# Reshaping a nanobody against a metal-sulfur cluster assembly factor

A tryptophan, set between two glycines near the end of the chain, was the landmark of this site on a metal-sulfur cluster assembly factor from Rhodocyclales. Around it lay a phenylalanine, a second tryptophan and several loops with backbone groups available for hydrogen bonding. The binder was a nanobody (VHH).

Target sequence: MPLILDLQPPFEADSVYTILRRVIDPEVGVNILDLGLVYAVRSEAKTLHIELTMTSPACPMGDLILDDLRREMDRALPDDCAAEIRLVWSPPWDPSMMSPDSKAHFGWGQAN

Starting nanobody: EVQLVESGGGLVQAGGSLRLSCVASGITIRHAIMAWYRQPPGNERDWVATILLQYTDYADSVKGRFTVSRDNAKNTLYLQMNSLEPEDTATYYCWDHRNDIWGQGTLVTVSS

Folding the sequences together gives this model.
């Protein structure tokens, strides 16, 4: 499932991607962008609205990932900008949501 | 100190079956991306199978014959190998993506 990205100035896609790649799911060992946990990032005025999911509703690392994302956004965003993070469960996550490079790295879908 | 220890290899006739085990310590494998690779004599290490949560994927050469699974209570990864062929002769390794750690390997020899 592709990430929905709908940004207006001052927010730029490359800057958002850089921040998201810093946040790692500590049990899987993959950043949340490549793991496909970010379903949407939309801007409204000076606020980013981020829809985030987890690999499982029973994931014990959910609070740690949320706290880490909030911390990284606070560090990277200008003082007059904010991030709002919303945990969503629909559609349920599955491995097809991972980036193609990550799937290939794990051998997923390899032919040989 | 993450350690992976493979076992279960041996000599088996073509058409036979073996189950390999990979006991993990220092990590909890329940949410980990883990894989089996194999290295045939004199050749490079080839991807065999990957598991994440309940999701699995396999190299084309082993689909339908091999099954990867895990027992979270024993923190152990398994590879069930059925309908073995001489071409399956290799040292089999388990791999933990997060820490980039390999086991020592277990040798499987399939005689014709």
């Amino acid at each position: 499932m592709p990430l929905i990205l709908d940004l207006q100035p001052p927010f730029e896609a490359d800057s958002v991607y850089t921040i998201l790649r810093r946040v790692i799911d500590p049990e899987v060992g993959v950043n949340i962008l490549d793991l496909g946990l970010v379903y949407a990032v939309r801007s409204e005025a000076k606020t980013l609205h981020i829809e985030l999911t987890m690999t499982s509703p029973a994931c014990p690392m959910g609070d740690l990932i949320l706290d880490d994302l909030r911390r990284e956004m606070d560090r990277a965003l200008p003082d007059d900008c904010a991030a709002e993070i919303r945990l969503v469960w629909s559609p349920p996550w599955d491995p097809s949501m991972m980036s193609p490079d990550s799937k290939a790295h794990f051998g997923w879908g390899q032919a040989n | 100190e993450v350690q992976l220890v493979e076992s279960g290899g041996g000599l088996v006739q073509a058409g036979g079956s073996l189950r390999l085990s990979c006991v993990a310590s220092g990590i909890t494998i329940r949410h980990a991306i883990m894989a089996w690779y194999r290295q045939p004599p004199g050749n490079e290490r080839d991807w065999v199978a990957t598991i994440l949560l309940q999701y699995t994927d396999y190299a084309d050469s082993v689909k339908g014959r091999f099954t990867v699974s895990r027992d979270n209570a024993k923190n152990t990864l398994y590879l069930q190998m059925n309908s073995l062929e001489p071409e399956d002769t290799a040292t089999y390794y388990c791999w933990d993506h997060r820490n980039d750690i390999w086991g020592q390997g277990t040798l499987v020899t399939v005689s014709s």

All structures and outcomes here were computational predictions, not experimental measurements. Residues are numbered sequentially along each chain, without an antibody numbering scheme. Each variant was built on the working design, the best up to that point, and compared with it.

## Phenylalanine in place of Arg98

Phenylalanine in place of the nanobody's Arg98, in CDR3, was disfavored by the calculation. The arginine had hydrogen-bonded to the backbone of target Pro26 and rested against Gly29. A phenyl ring cannot form such a bond, but the variant had no reliable placement, so the cause remained open.

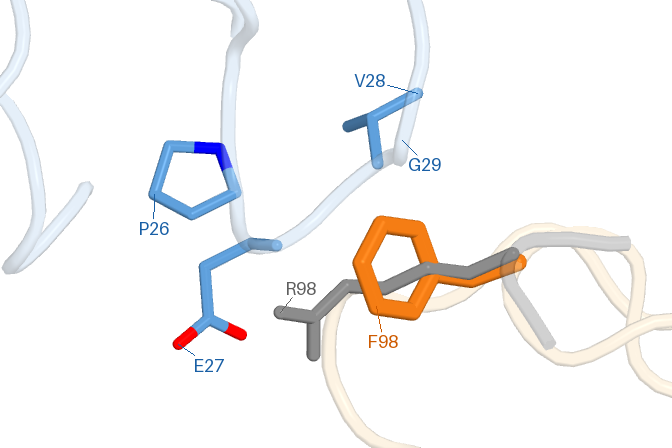
Phenylalanine (orange) in place of Arg98 (gray), with target residues Pro26 to Gly29 in blue. Dashes in these pictures mark polar contacts in a single prediction; the text follows the consensus of the predictions, so the two can differ.

## Tyrosine in place of His31, arginine in place of Leu52

Tyrosine in place of His31 (CDR1), together with arginine in place of Leu52 (CDR2), scored below the working design. The histidine had hydrogen-bonded to target Glu27 and touched Pro60, while the leucine lay against the target's Trp93 and Trp108. The new complex was uncertain, and either the larger ring or the added charge could have been responsible.

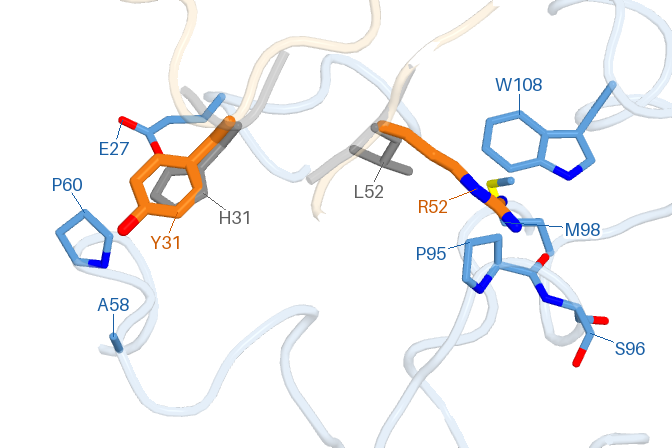
Tyr31 and Arg52 overlaid on the earlier pose, near target Glu27, Pro60, Met98 and Trp108.

## Asparagine in place of Asp57

With asparagine in place of Asp57, in CDR2, predicted affinity was higher. Both side chains leaned on target Trp108, but the hydrogen bond moved from the backbone of Gly109 to that of Gly107. Nanobody Thr50 also gained contact with target Phe106, while nanobody Tyr55 lost contact with Trp108. A neutral amide can donate as well as accept hydrogen bonds, which probably suited this loop better than a carboxylate. Asn57 was carried forward.

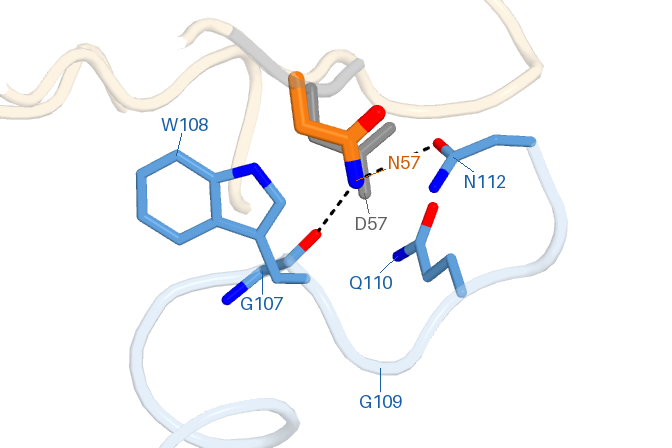
Asparagine in place of Asp57, beside target Gly107, Trp108 and Gly109.

## Glutamine in place of Leu53, asparagine in place of Tyr55

The modelled interaction became much weaker with glutamine in place of Leu53 and asparagine in place of Tyr55. In CDR2, the leucine had touched target Thr55, and the tyrosine had covered target Trp93, Asp94 and Pro95 while hydrogen-bonding to the Trp93 backbone. No dependable arrangement emerged. Both amides offered less nonpolar surface, though their effects could not be separated.

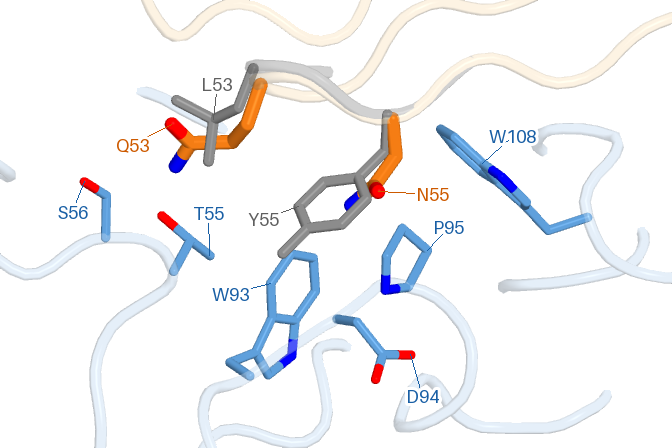
Gln53 and Asn55 superimposed on the earlier pose, with target Thr55 and Trp93 to Pro95.

## Glutamine in place of Ile33

Glutamine in place of Ile33, in CDR1, was far inferior by the score. The isoleucine had nestled against target Val28 and Phe106. The variant's position was unresolved, but a polar amide was plausibly a poor fit for those hydrophobic neighbors.

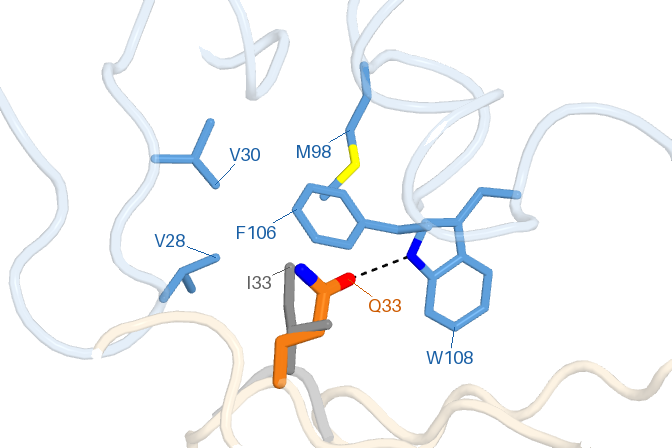
Glutamine in place of Ile33, near target Val28, Val30 and Phe106.

## Lysine in place of Asn57

Lysine in place of Asn57 lowered the predicted affinity. It lay along target Gly107 and Trp108 without the asparagine's backbone hydrogen bond. Nanobody Tyr55 regained Trp108, while framework Trp47 lost target Gln110. A short, neutral side chain seemed to suit this position better than either charge.

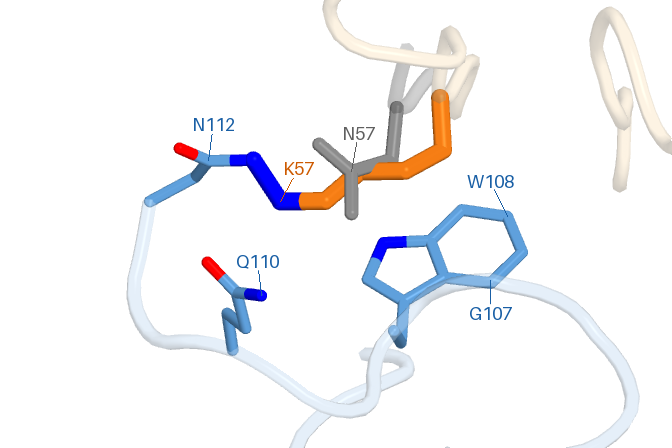
Lysine in place of Asn57, alongside target Gly107 and Trp108.

## Lysine in place of Tyr55

Lysine in place of the nanobody's Tyr55 scored far below the working design and gave no trustworthy complex. A flexible, charged chain presumably could not reproduce the ring's broad contact with target Trp93 to Pro95, even with acidic Asp94 nearby.

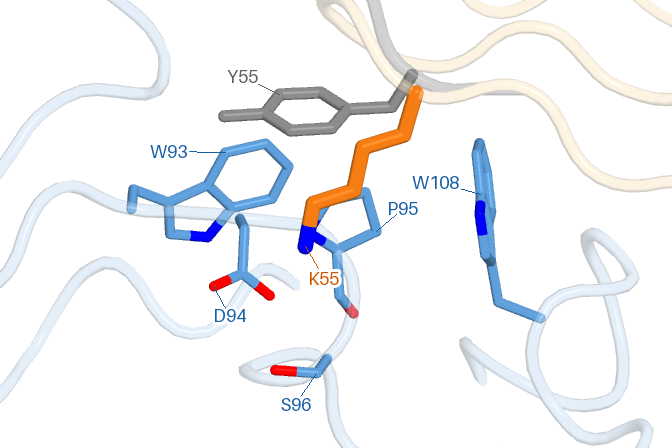
Lysine in place of Tyr55, mapped onto the earlier pose by target Trp93 to Pro95.

## Glutamate in place of Tyr55

Glutamate in place of Tyr55 was strongly disfavored by the calculation, again without a settled orientation. Repulsion from target Asp94 was possible, but since both charges had fared badly, loss of the ring and its hydroxyl was the simpler explanation.

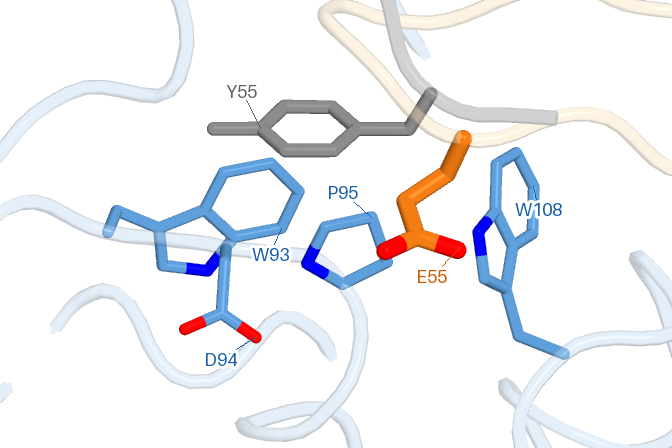
Glutamate in place of Tyr55, near target Trp93, Asp94 and Pro95.

## Tryptophan in place of Thr50

Tryptophan in place of Thr50, in CDR2, greatly weakened the modelled interaction. The small threonine had fitted against target Phe106 and Trp108 and hydrogen-bonded to the Phe106 backbone. The variant could not be placed with confidence, and an indole was probably too bulky for that space.

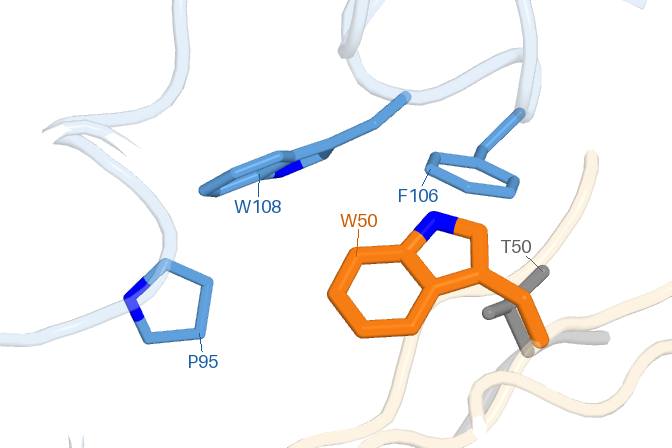
Tryptophan in place of Thr50, with target Pro95, Phe106 and Trp108.

## Isoleucine in place of His97

Isoleucine in place of His97, in CDR3, was inferior by the score. The histidine had hydrogen-bonded to the backbone of target Gly29 and touched Val30 and Phe106. The new geometry was uncertain, but isoleucine's side chain could offer only the nonpolar part of that arrangement, which may explain the decline.

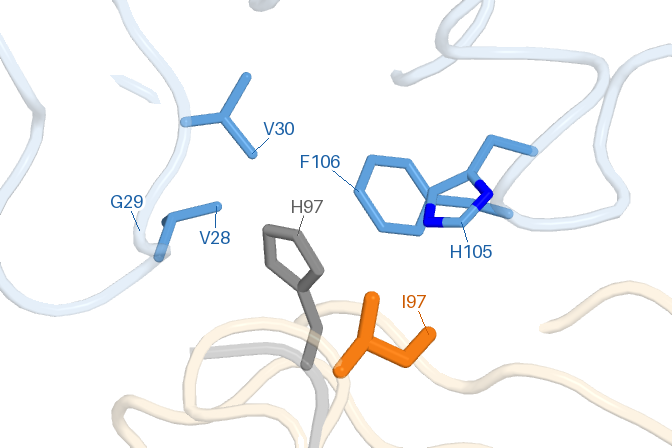
Isoleucine in place of His97, set on the earlier pose near target Gly29, Val30 and Phe106.

## Leucine in place of Tyr55

Predicted affinity was much lower with leucine in place of Tyr55, and no convincing complex formed in the model. Hydrophobicity alone apparently could not replace a flat ring and a hydrogen bond at target Trp93 to Pro95.

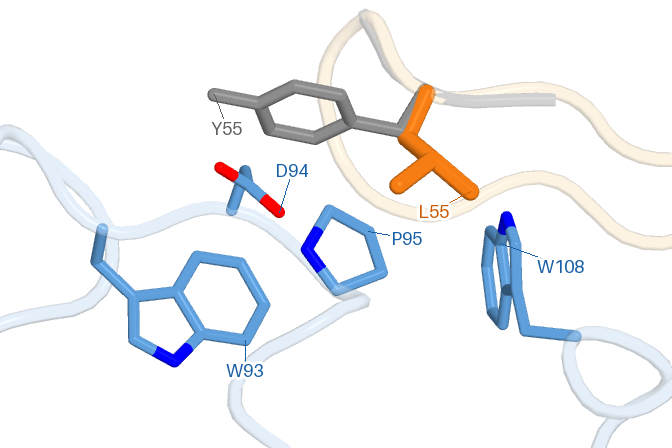
Leucine in place of Tyr55, overlaid on the earlier pose beside target Trp93 to Pro95.

## Arginine in place of Tyr55, aspartate in place of Arg98

Arginine in place of Tyr55, combined with aspartate in place of Arg98, scored far below the working design. The pair removed the side chains bonded to the target backbone at Trp93 and Pro26, and left the binding mode undefined. Losing the tyrosine might have been enough, so little could be inferred about the aspartate.

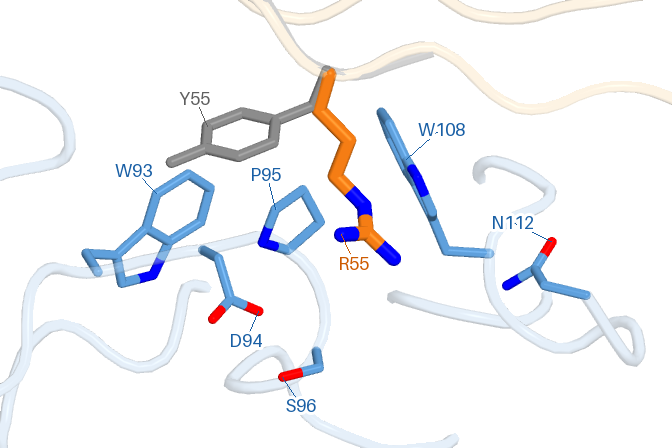
Arginine in place of Tyr55, superimposed on the earlier pose near target Trp93 to Ser96.

## Threonine in place of Ile51

Threonine in place of Ile51, in CDR2, weakened the modelled interaction and left the placement in doubt. The isoleucine had only grazed target Trp108, so direct contacts did not explain the result. It may have supported the loop from within.

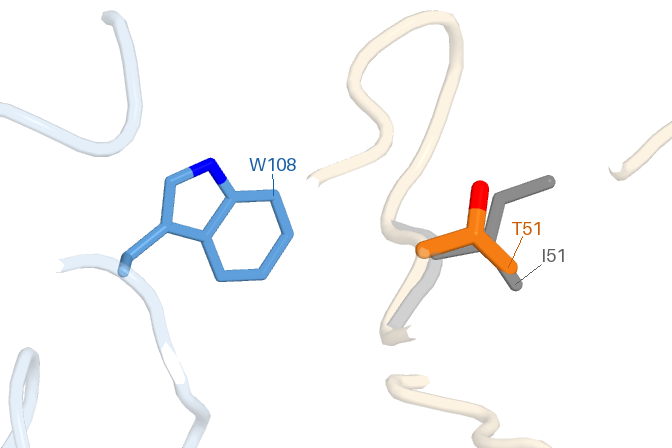
Threonine in place of Ile51, with target Trp108.

## Arginine in place of Gln54, glutamine in place of Thr56

Arginine in place of Gln54 and glutamine in place of Thr56 were together favored by the calculation. Gln54 had made no consistent contact, whereas the arginine brushed target Thr55, Ser56 and Trp93. Nanobody position 56 only skimmed Trp108, before and after.

More changed among their CDR2 neighbors: Leu52 gained target Met98, Leu53 gained Trp93, and Tyr55 regained Trp108, although framework Trp47 lost Gln110. The pair may have helped the loop seat more closely. Both substitutions were kept.

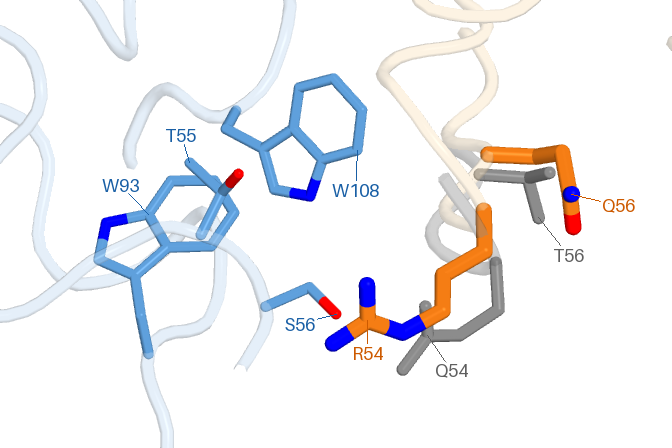
Arg54 and Gln56 in place of Gln54 and Thr56, with target Thr55, Ser56, Trp93 and Trp108.

## Valine in place of Tyr55

Valine in place of Tyr55 was far inferior by the score, with no reliable docking. The tyrosine by then spanned target Trp93, Asp94, Pro95 and Trp108, a surface that a short, branched side chain was unlikely to cover.

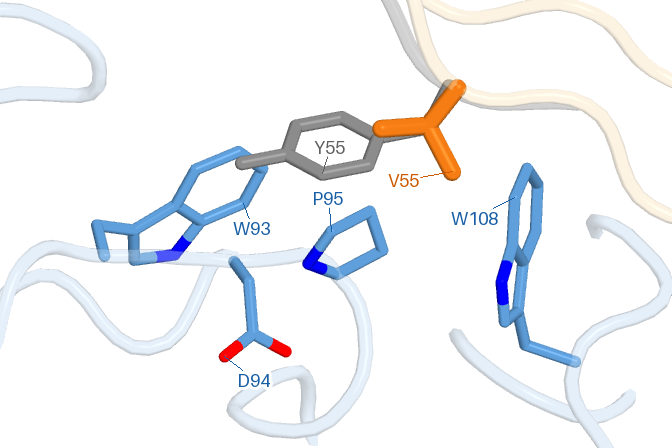
Valine in place of Tyr55, placed on the earlier pose by target Trp93 to Pro95 and Trp108.

## Threonine in place of Gln56

Restoring threonine in place of Gln56 sharply lowered the predicted affinity. Contact with target Trp108 stayed marginal, but nanobody Leu52 lost Met98 and Leu53 lost Trp93, while His31 picked up target Pro60. Because Arg54 remained, this variant showed that the glutamine mattered in that setting, probably through the positioning of CDR2.

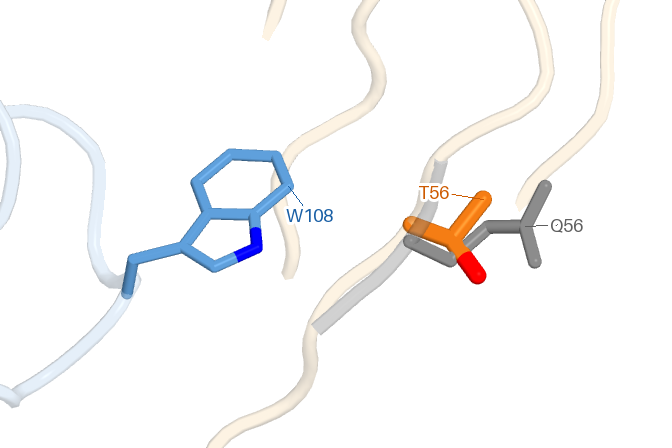
Threonine in place of Gln56, near target Trp108.

## Phenylalanine in place of Arg98, revisited

Phenylalanine in place of Arg98 this time scored above the working design. The arginine's hydrogen bonds to the backbone of target Pro26 and Glu27 gave way to a ring lying on Gly29, where the lack of a side chain lets a flat group approach closely. Nanobody Leu52 exchanged Trp93 for Phe106, and His31 lost its hydrogen bond to Glu27.

These contacts did not explain the reversal. The background now differed by Arg54, Gln56 and Asn57, so the outcome apparently depended on CDR2. Phe98 was retained.

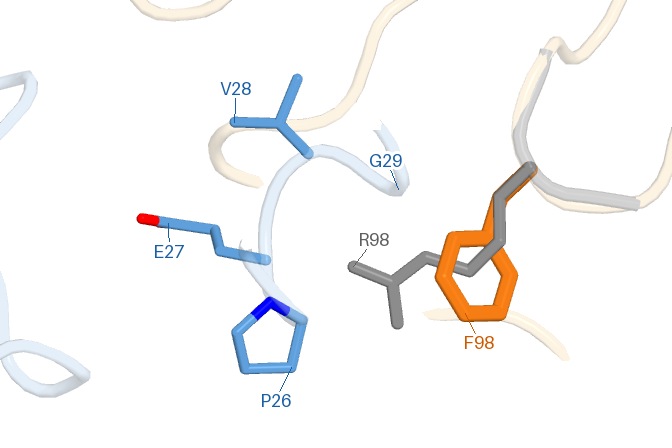
Phenylalanine in place of Arg98, beside target Pro26 to Gly29.

## Valine in place of Ile33

With valine in place of Ile33, the modelled interaction was much weaker. The shorter side chain kept target Phe106 but no longer reached Val28, and nanobody His97 lost both its hydrogen bond to Gly29 and its contact with Val30. Isoleucine's extra carbon appeared to help hold this part of the interface together.

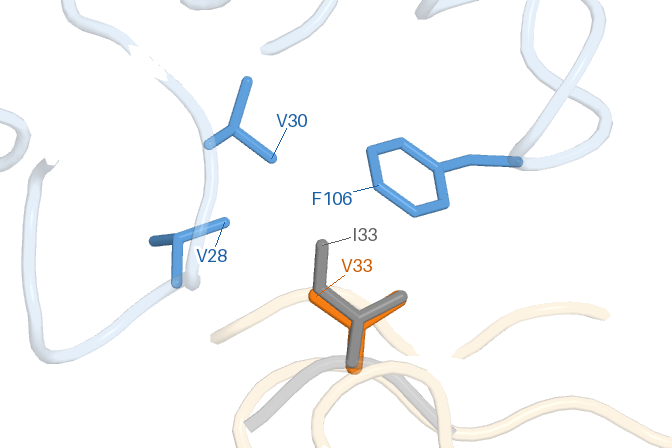
Valine in place of Ile33, among target Val28, Val30 and Phe106.

## The resulting design

The best design carried Arg54, Gln56, Asn57 and Phe98. It scored far above the starting nanobody, and its interface was predicted with confidence.

Final sequence: EVQLVESGGGLVQAGGSLRLSCVASGITIRHAIMAWYRQPPGNERDWVATILLRYQNYADSVKGRFTVSRDNAKNTLYLQMNSLEPEDTATYYCWDHFNDIWGQGTLVTVSS

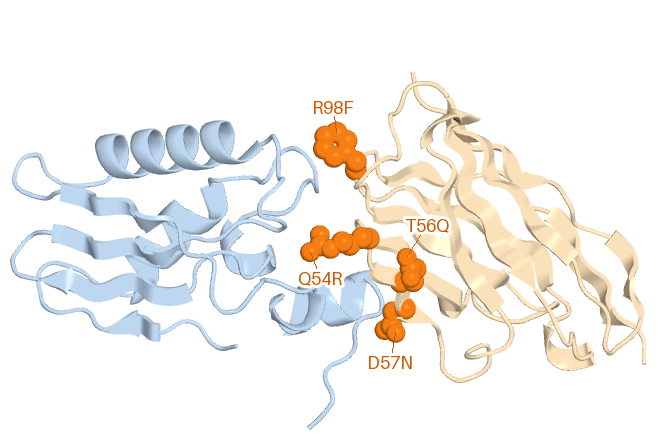
The final complex, with the target pale blue, the nanobody pale orange and the substituted side chains as orange spheres.

## What the target wanted from a binder

The predictions favored nonpolar cover for the target's aromatic residues, edged with hydrogen bonds to its backbone. In CDR2, that meant tyrosine at 55 over target Trp93 to Pro95, a small threonine at 50 against Phe106 and Trp108, and neutral asparagine at 57 bonded to Gly107. Leu52 and Leu53 added hydrophobic packing, though neither was tested alone. Glutamine was preferred at 56 despite its slight contact, alongside Arg54, which in the final model bonded to the backbone of target Thr55.

Across the site, the calculations favored isoleucine at 33 to bridge target Val28 and Phe106, and histidine at 97 to bond to Gly29. Nanobody Trp95, never varied, lay against target His105 and Phe106. Phenylalanine at 98 was favored only after CDR2 had changed.

The predictions argued against charged or aliphatic replacements for Tyr55, bulk at 50, charge at 57, a polar or shorter side chain at 33, isoleucine at 97, and threonine at 51 or 56.